User: The target is the DUF1801 domain-containing protein from Gammaproteobacteria.

Target sequence: MNNQKPLSSKKPPVPNEDHQLIEDWIANAKPALNPVVSELDKLIVQELKNPRYAIKWGKAYYGSTQSGWCIELVAYDVSVNVVFLNGDQLDDPPELGNETRYVKIRNPEEAKSAQIAEWIKQSCQLSGWAW

Starting minibinder: NEEEEDAMRSVYISAQALLKEMEREGPSSGERERQQQRLQQLLQRYERQRGSMSRRERYEAYKEFVQAIEEYVDPDDSPNFPTSFSLDEQ

Computed backbone of the complex, before any changes:
């Protein structure tokens, strides 16, 4: 089933150019996960040429004007979930999810894995949720 | 299962974010105060009970959170609520 189907009746988050939105969101996240979120933020921003950001429903959205929203970050009590909104387009996608795929990152070492970097790179170059 | 747990976590995060937004808006009255108190009570109950809830109880909590969010926000602006959390044995 699709994790994107309800989006046909919902408005996508409104894009903002200012990364301060993300920095404020990180500052309000759980302190234990800040190193994880900060590492993921850096990796994602490195891959986006014309980045756009949003905070909606307590979650951070990353995308570009060319592709729409591609990655959603969610910080839970013990993990950060990296949600690839275009996950069904990825090579060797994460196992969790359906059309959107996601992976759970629990510490900074996991955030630095080559697999995470590769998925982020691919996702940021693919079409996502248009705004 | 793991996706059901993530659905509950997702709605819980959205509810926490909504409560923080209500609190930033300052003192409220009437319907807004009732909605804020309702959400506050749901969050407190869930946080107290989460380690001992059955799957059915978690599903009922999930539905209560969805209802509380939808009573407050514009339907077009509400979160997508994951549909992977259902009681399909009935």
């Amino acid at each position: 089933m699709n994790n994107q189907k309800p989006l046909s009746s919902k408005k996508p988050p409104v894009p903002n150019e200012d990364h301060q939105l993300i920095e404020d969101w990180i500052a309000n996240a759980k302190p234990a996960l800040n190193p994880v979120v900060s590492e993921l933020d850096k990796l994602i921003v490195q891959e986006l040429k014309n980045p756009r950001y949003a905070i909606k429903w307590g979650k951070a959205y990353y995308g570009s004007t060319q592709s729409g929203w591609c990655i959603e970050l969610v910080a839970y009590d013990v993990s950060v979930n990296v949600v690839f909104l275009n996950g069904d387009q990825l090579d060797d996608p994460p196992e969790l999810g359906n059309e959107t795929r996601y992976v759970k990152i629990r510490n900074p070492e996991e955030a630095k894995s080559a697999q995470i970097a590769e998925w982020i790179k691919q996702s940021c170059q693919l079409s996502g949720w248009a705004w | 299962n793991e996706e059901e747990e993530d659905a509950m976590r997702s709605v819980y995060i959205s509810a926490q974010a909504l409560l923080k937004e209500m609190e930033r808006e300052g003192p409220s009255s009437g319907e807004r105060e009732r909605q804020q108190q309702r959400l506050q009570q749901l969050l407190q109950r869930y946080e107290r009970q989460r380690g001992s809830m059955s799957r059915r109880e978690r599903y009922e909590a999930y539905k209560e959170f969805v209802q509380a969010i939808e009573e407050y926000v514009d339907p077009d602006d509400s979160p997508n609520f994951p549909t992977s959390f259902s009681l399909d044995e009935q």

Advisor: All structures and binding outcomes here are predictions, with no measured affinities behind them.

User: What does the first step, E3L, S10L and D77N in the binder, do?

Advisor: It is predicted to bind far more weakly. Binder E3 hydrogen-bonds to the backbone of target G97, and binder S10 to target K59, while binder D77 forms a salt bridge with target K56. Leucine side chains cannot hydrogen-bond and asparagine has no charge. The variant has no reliable placement, and the blame cannot be divided.

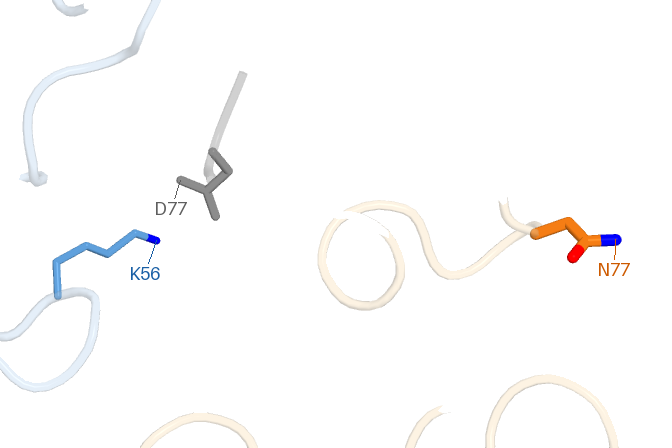
D77N near target K56, with the variant laid onto the earlier pose; old side chains are gray, new ones orange and target residues blue. Dashes in these pictures mark polar contacts in a single prediction; some don't hold up in repeat predictions, and the text doesn't count them.

User: And S10I by itself?

Advisor: That is expected to reduce affinity sharply, leaving no dependable pose. Isoleucine lacks the hydroxyl that bonds to target K59, so this spot in the binder's first helix probably needs a polar group.

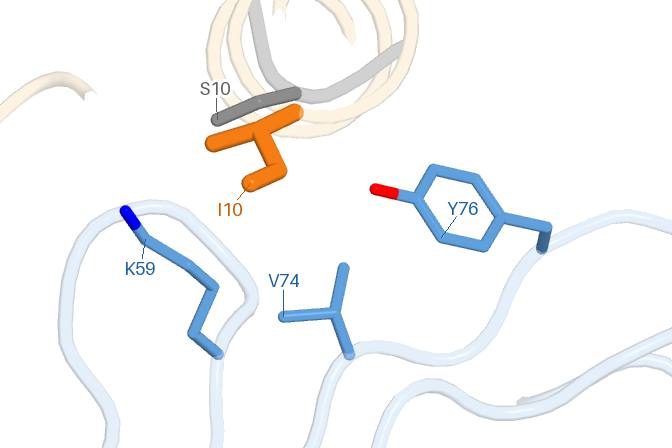
S10I with target K59, V74 and Y76.

User: What about I13W, one helical turn along?

Advisor: It underperforms in silico. Binder I13 rests against target G58 and Y76. Tryptophan may be too bulky there, though its placement is too uncertain to tell.

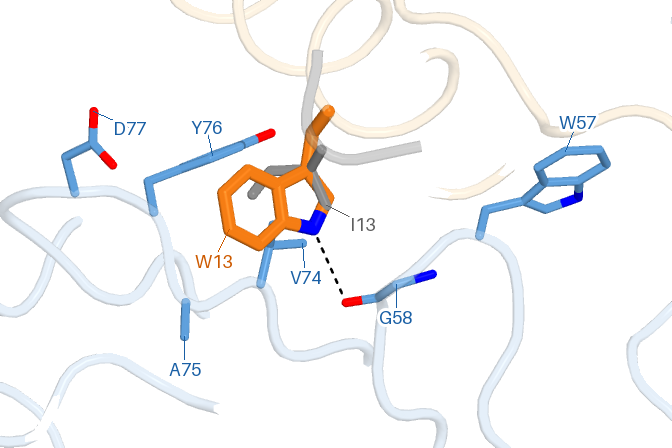
I13W with target W57, G58 and Y76.

User: How does E3D fare?

Advisor: It is expected to be a weaker binder. Aspartate keeps the charge but hydrogen-bonds to target Y102 instead of the G97 backbone. Glutamate's extra reach seems to matter.

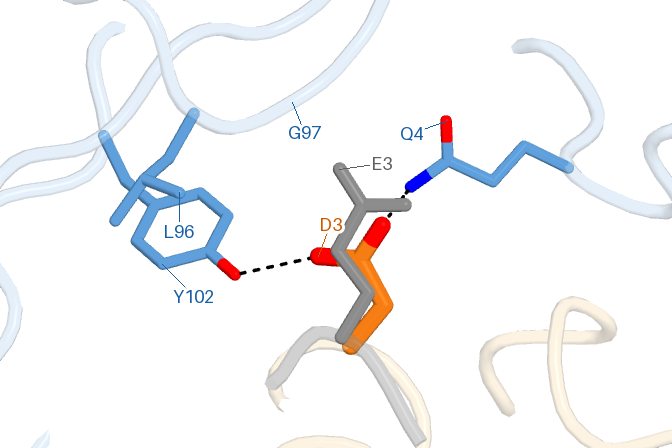
E3D with target L96, G97 and Y102.

User: What happens with S14T?

Advisor: The variant is predicted to bind more weakly. Binder S14 only brushes target W57 and K59, whereas threonine presses against W57. In the binder's loop, S78 gains a backbone hydrogen bond with target K10, but D76 loses its backbone bond and packing with target K11, which may outweigh the gains.

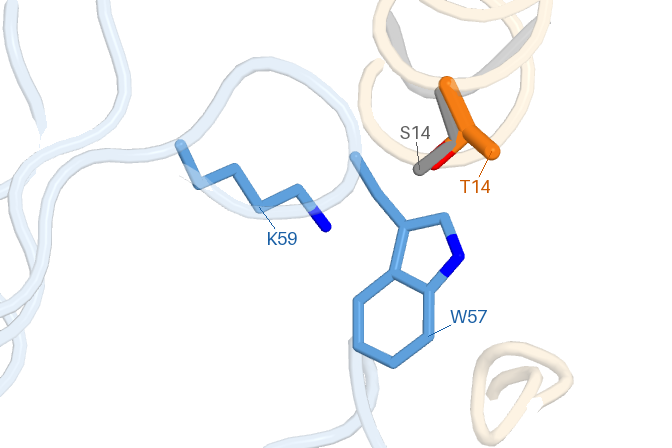
S14T with target W57 and K59.

User: And A17Q?

Advisor: It underperforms badly in silico, with no trustworthy pose. The methyl of binder A17 sits against target W57, and a longer, polar side chain plausibly cannot fit so close to the ring.

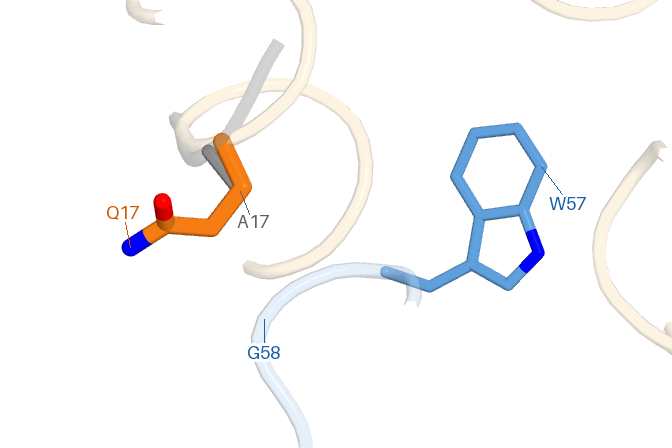
A17Q with target W57 and G58.

User: What do E3L, I13M and K20Y do together?

Advisor: They are expected to reduce affinity greatly. Leucine gives up the bond to target G97, methionine replaces the branched side chain against target G58 and Y76, and binder K20 has no lasting contact to lose. The variant does not dock convincingly, and no single cause stands out.

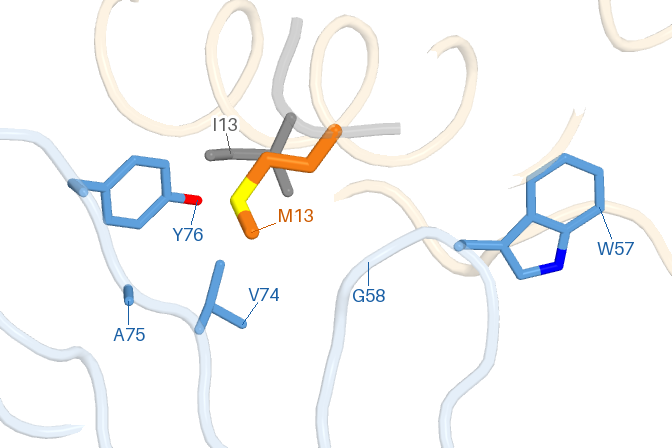
I13M with target W57, G58 and Y76.

User: How about R9K, P79L and N80L?

Advisor: Predicted binding is about unchanged, so the starting design remains the incumbent. Binder K9 still leans on target Y76, and L79 on target W57, while L80 leaves target L7 and just grazes W57. New contacts elsewhere, with target L96, Y76 and W129, may offset the loss of binder D77's backbone bond to W57.

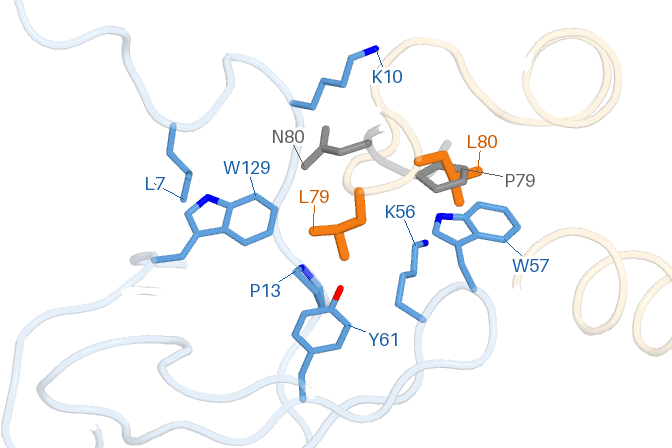
N80L and P79L with target L7, W57 and W129.

User: What does P75G do in the binder's loop?

Advisor: It is predicted to bind far more tightly and becomes the incumbent. Proline and glycine alike only skim target K10. Binder E3 gains packing against target L96, and binder R50 loses its salt bridge to target D77. These contacts hardly explain so large a gain; perhaps glycine's flexibility lets the loop settle better.

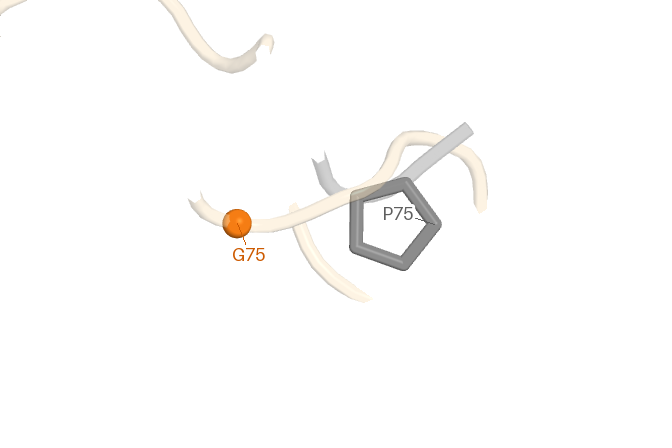
P75G, with no target residue close enough to draw.

User: With G75 in place, what about E2W, R9F and S78F?

Advisor: This is expected to be a much weaker binder than the incumbent. Binder W2 and F9 keep their predecessors' packing against target K104 and Y76. F78 lies against target W57 instead of hydrogen-bonding to target K10, and binder P79 also loses its backbone bond to K10 as the pose moves. That loosened grip may contribute, but no substitution is isolated.

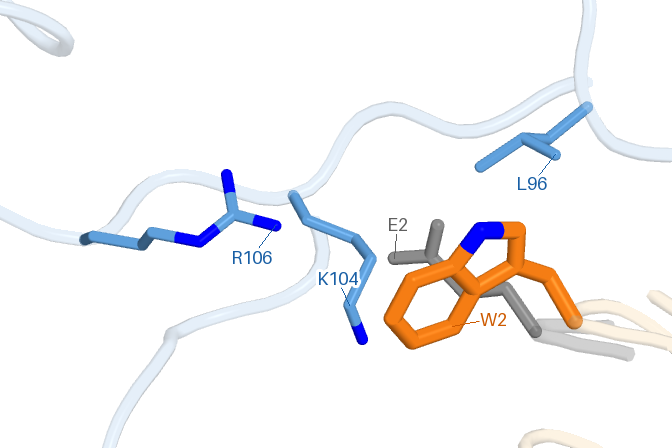
E2W with target L96, K104 and R106.

User: And N80F alone?

Advisor: It underperforms in silico. Binder N80 touches target L7, whereas the phenylalanine lies against target L85, T100 and W129 and makes a backbone bond to target K59. The binder shifts and its P79 loses the bond to target K10, so the new packing may cost the loop its seating.

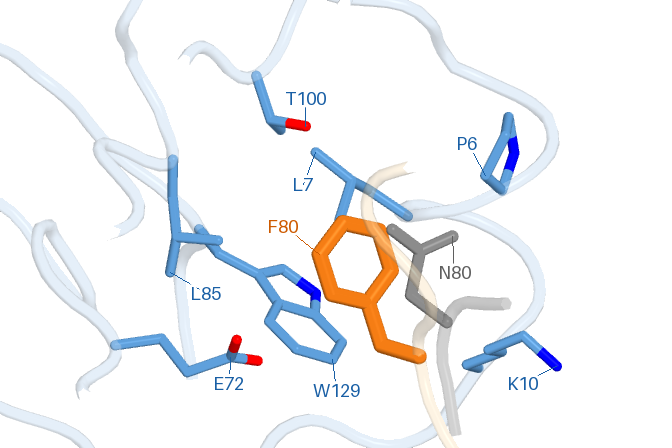
N80F with target L7, L85, T100 and W129.

User: What comes of D6I, P79F and F81T?

Advisor: The trio is predicted to bind much more weakly, and no credible pose emerges. Isoleucine cannot reproduce binder D6's hydrogen bond to target Y102 or salt bridge to target K104. The other two alter loop residues whose backbones bond to target K10 and Q4. Any of the three could be responsible.

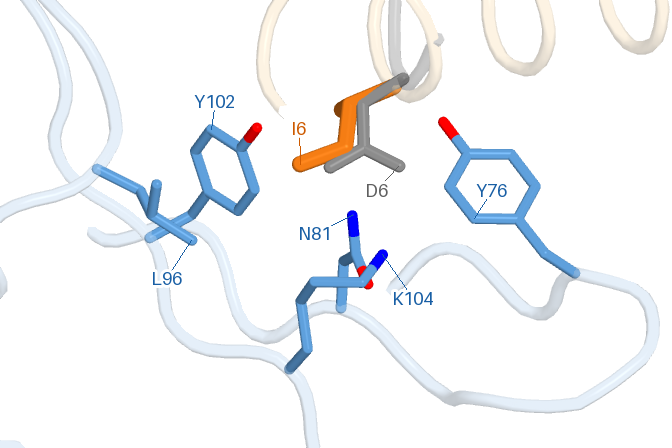
D6I near target Y102 and K104, with the variant laid onto the earlier pose.

User: What about N80I?

Advisor: It is expected to reduce affinity. Isoleucine keeps the contact with target L7 and adds target W129, so the contacts do not account for the decline.

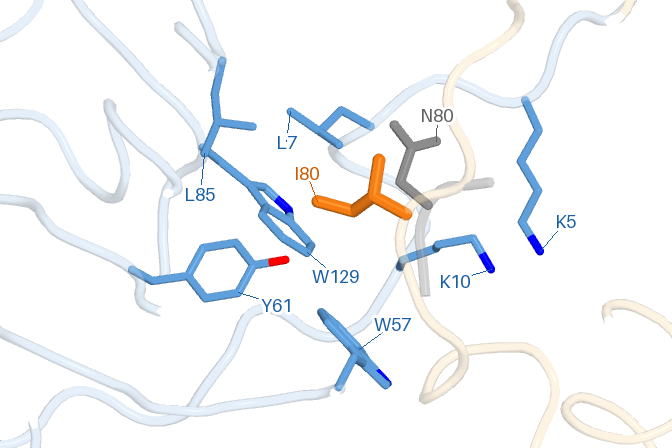
N80I with target L7 and W129.

User: How does E3F compare?

Advisor: It underperforms the incumbent by a wide margin in silico. The ring covers target L96, G97 and Y102 but cannot hydrogen-bond to the G97 backbone. Every replacement tried for binder E3 gives up that bond, which suggests it matters more than extra packing.

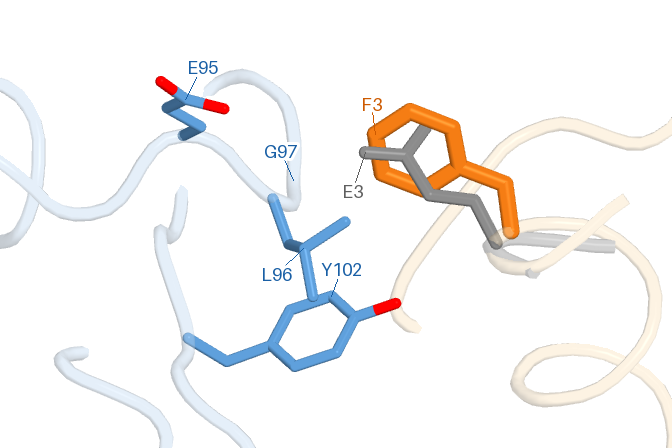
E3F with target L96, G97 and Y102.

User: What about R9E, S10N and N80F together?

Advisor: The combination is expected to enhance affinity and becomes the incumbent. Binder E9 still contacts target Y76, without arginine's positive charge near target K104. Binder N10 hydrogen-bonds to target K59 and Y76, and F80 now nestles against target Q4, L7 and K10. Binder S14 trades a bond to target W57 for one to K59, and binder R50 regains its salt bridge to target D77. Since N80F alone underperforms, the gain seems to need one or both helix substitutions, whose effects are not separated.

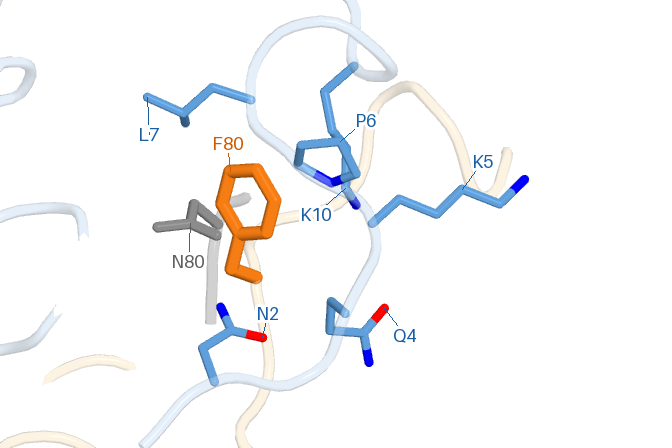
N80F with target Q4, L7 and K10.

User: And M8I on that background?

Advisor: It is predicted to bind more weakly. Neither side chain keeps steady contact with the target, so the effect is presumably indirect. Binder L18 gains contact with target W57, but binder N10 loses its bond to target Y76, and binder S78 and P79 lose their backbone bonds to target K10.

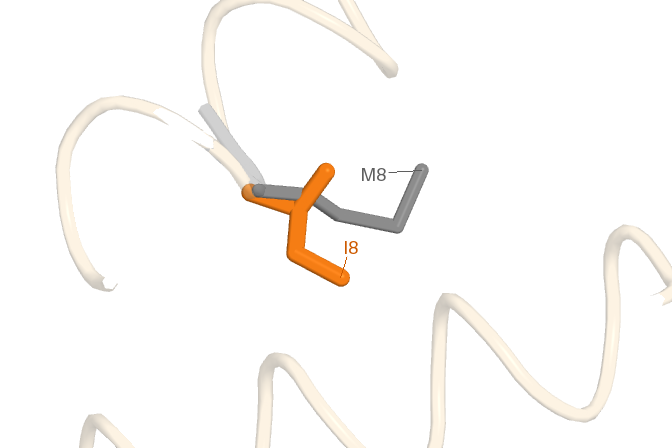
M8I, with no target residue close enough to draw.

User: Which design is best overall?

Advisor: The one carrying R9E, S10N, P75G and N80F. It has a confidently modelled interface and is expected to be a far stronger binder than the start.

Final sequence: NEEEEDAMENVYISAQALLKEMEREGPSSGERERQQQRLQQLLQRYERQRGSMSRRERYEAYKEFVQAIEEYVDGDDSPFFPTSFSLDEQ

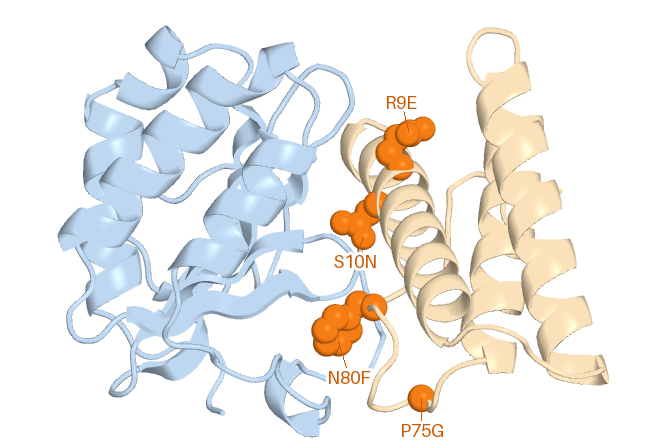
The final complex, with the target pale blue, the binder pale orange and side chains that differ from the start as orange spheres.

User: What does this target want from a binder?

Advisor: In the binder's first helix, the predictions favor glutamate at 3 to reach the target's G97 backbone, aspartate at 6 for target Y102 and K104, and a small polar residue at 10 for target K59. Around target W57 and G58, they favor keeping binder I13, S14 and A17 rather than enlarging them.

In the binder's loop, they favor glycine at 75, aspartate at 77 for target K56, and intact hydrogen bonds from positions 75 to 79 to target K10 and K11. Phenylalanine at 80 is favored only alongside E9 and N10, and the preferences at 6 and 77 rest on contacts and combined substitutions. Above all, the predictions argue against trading hydrogen bonds for hydrophobic bulk or crowding target W57.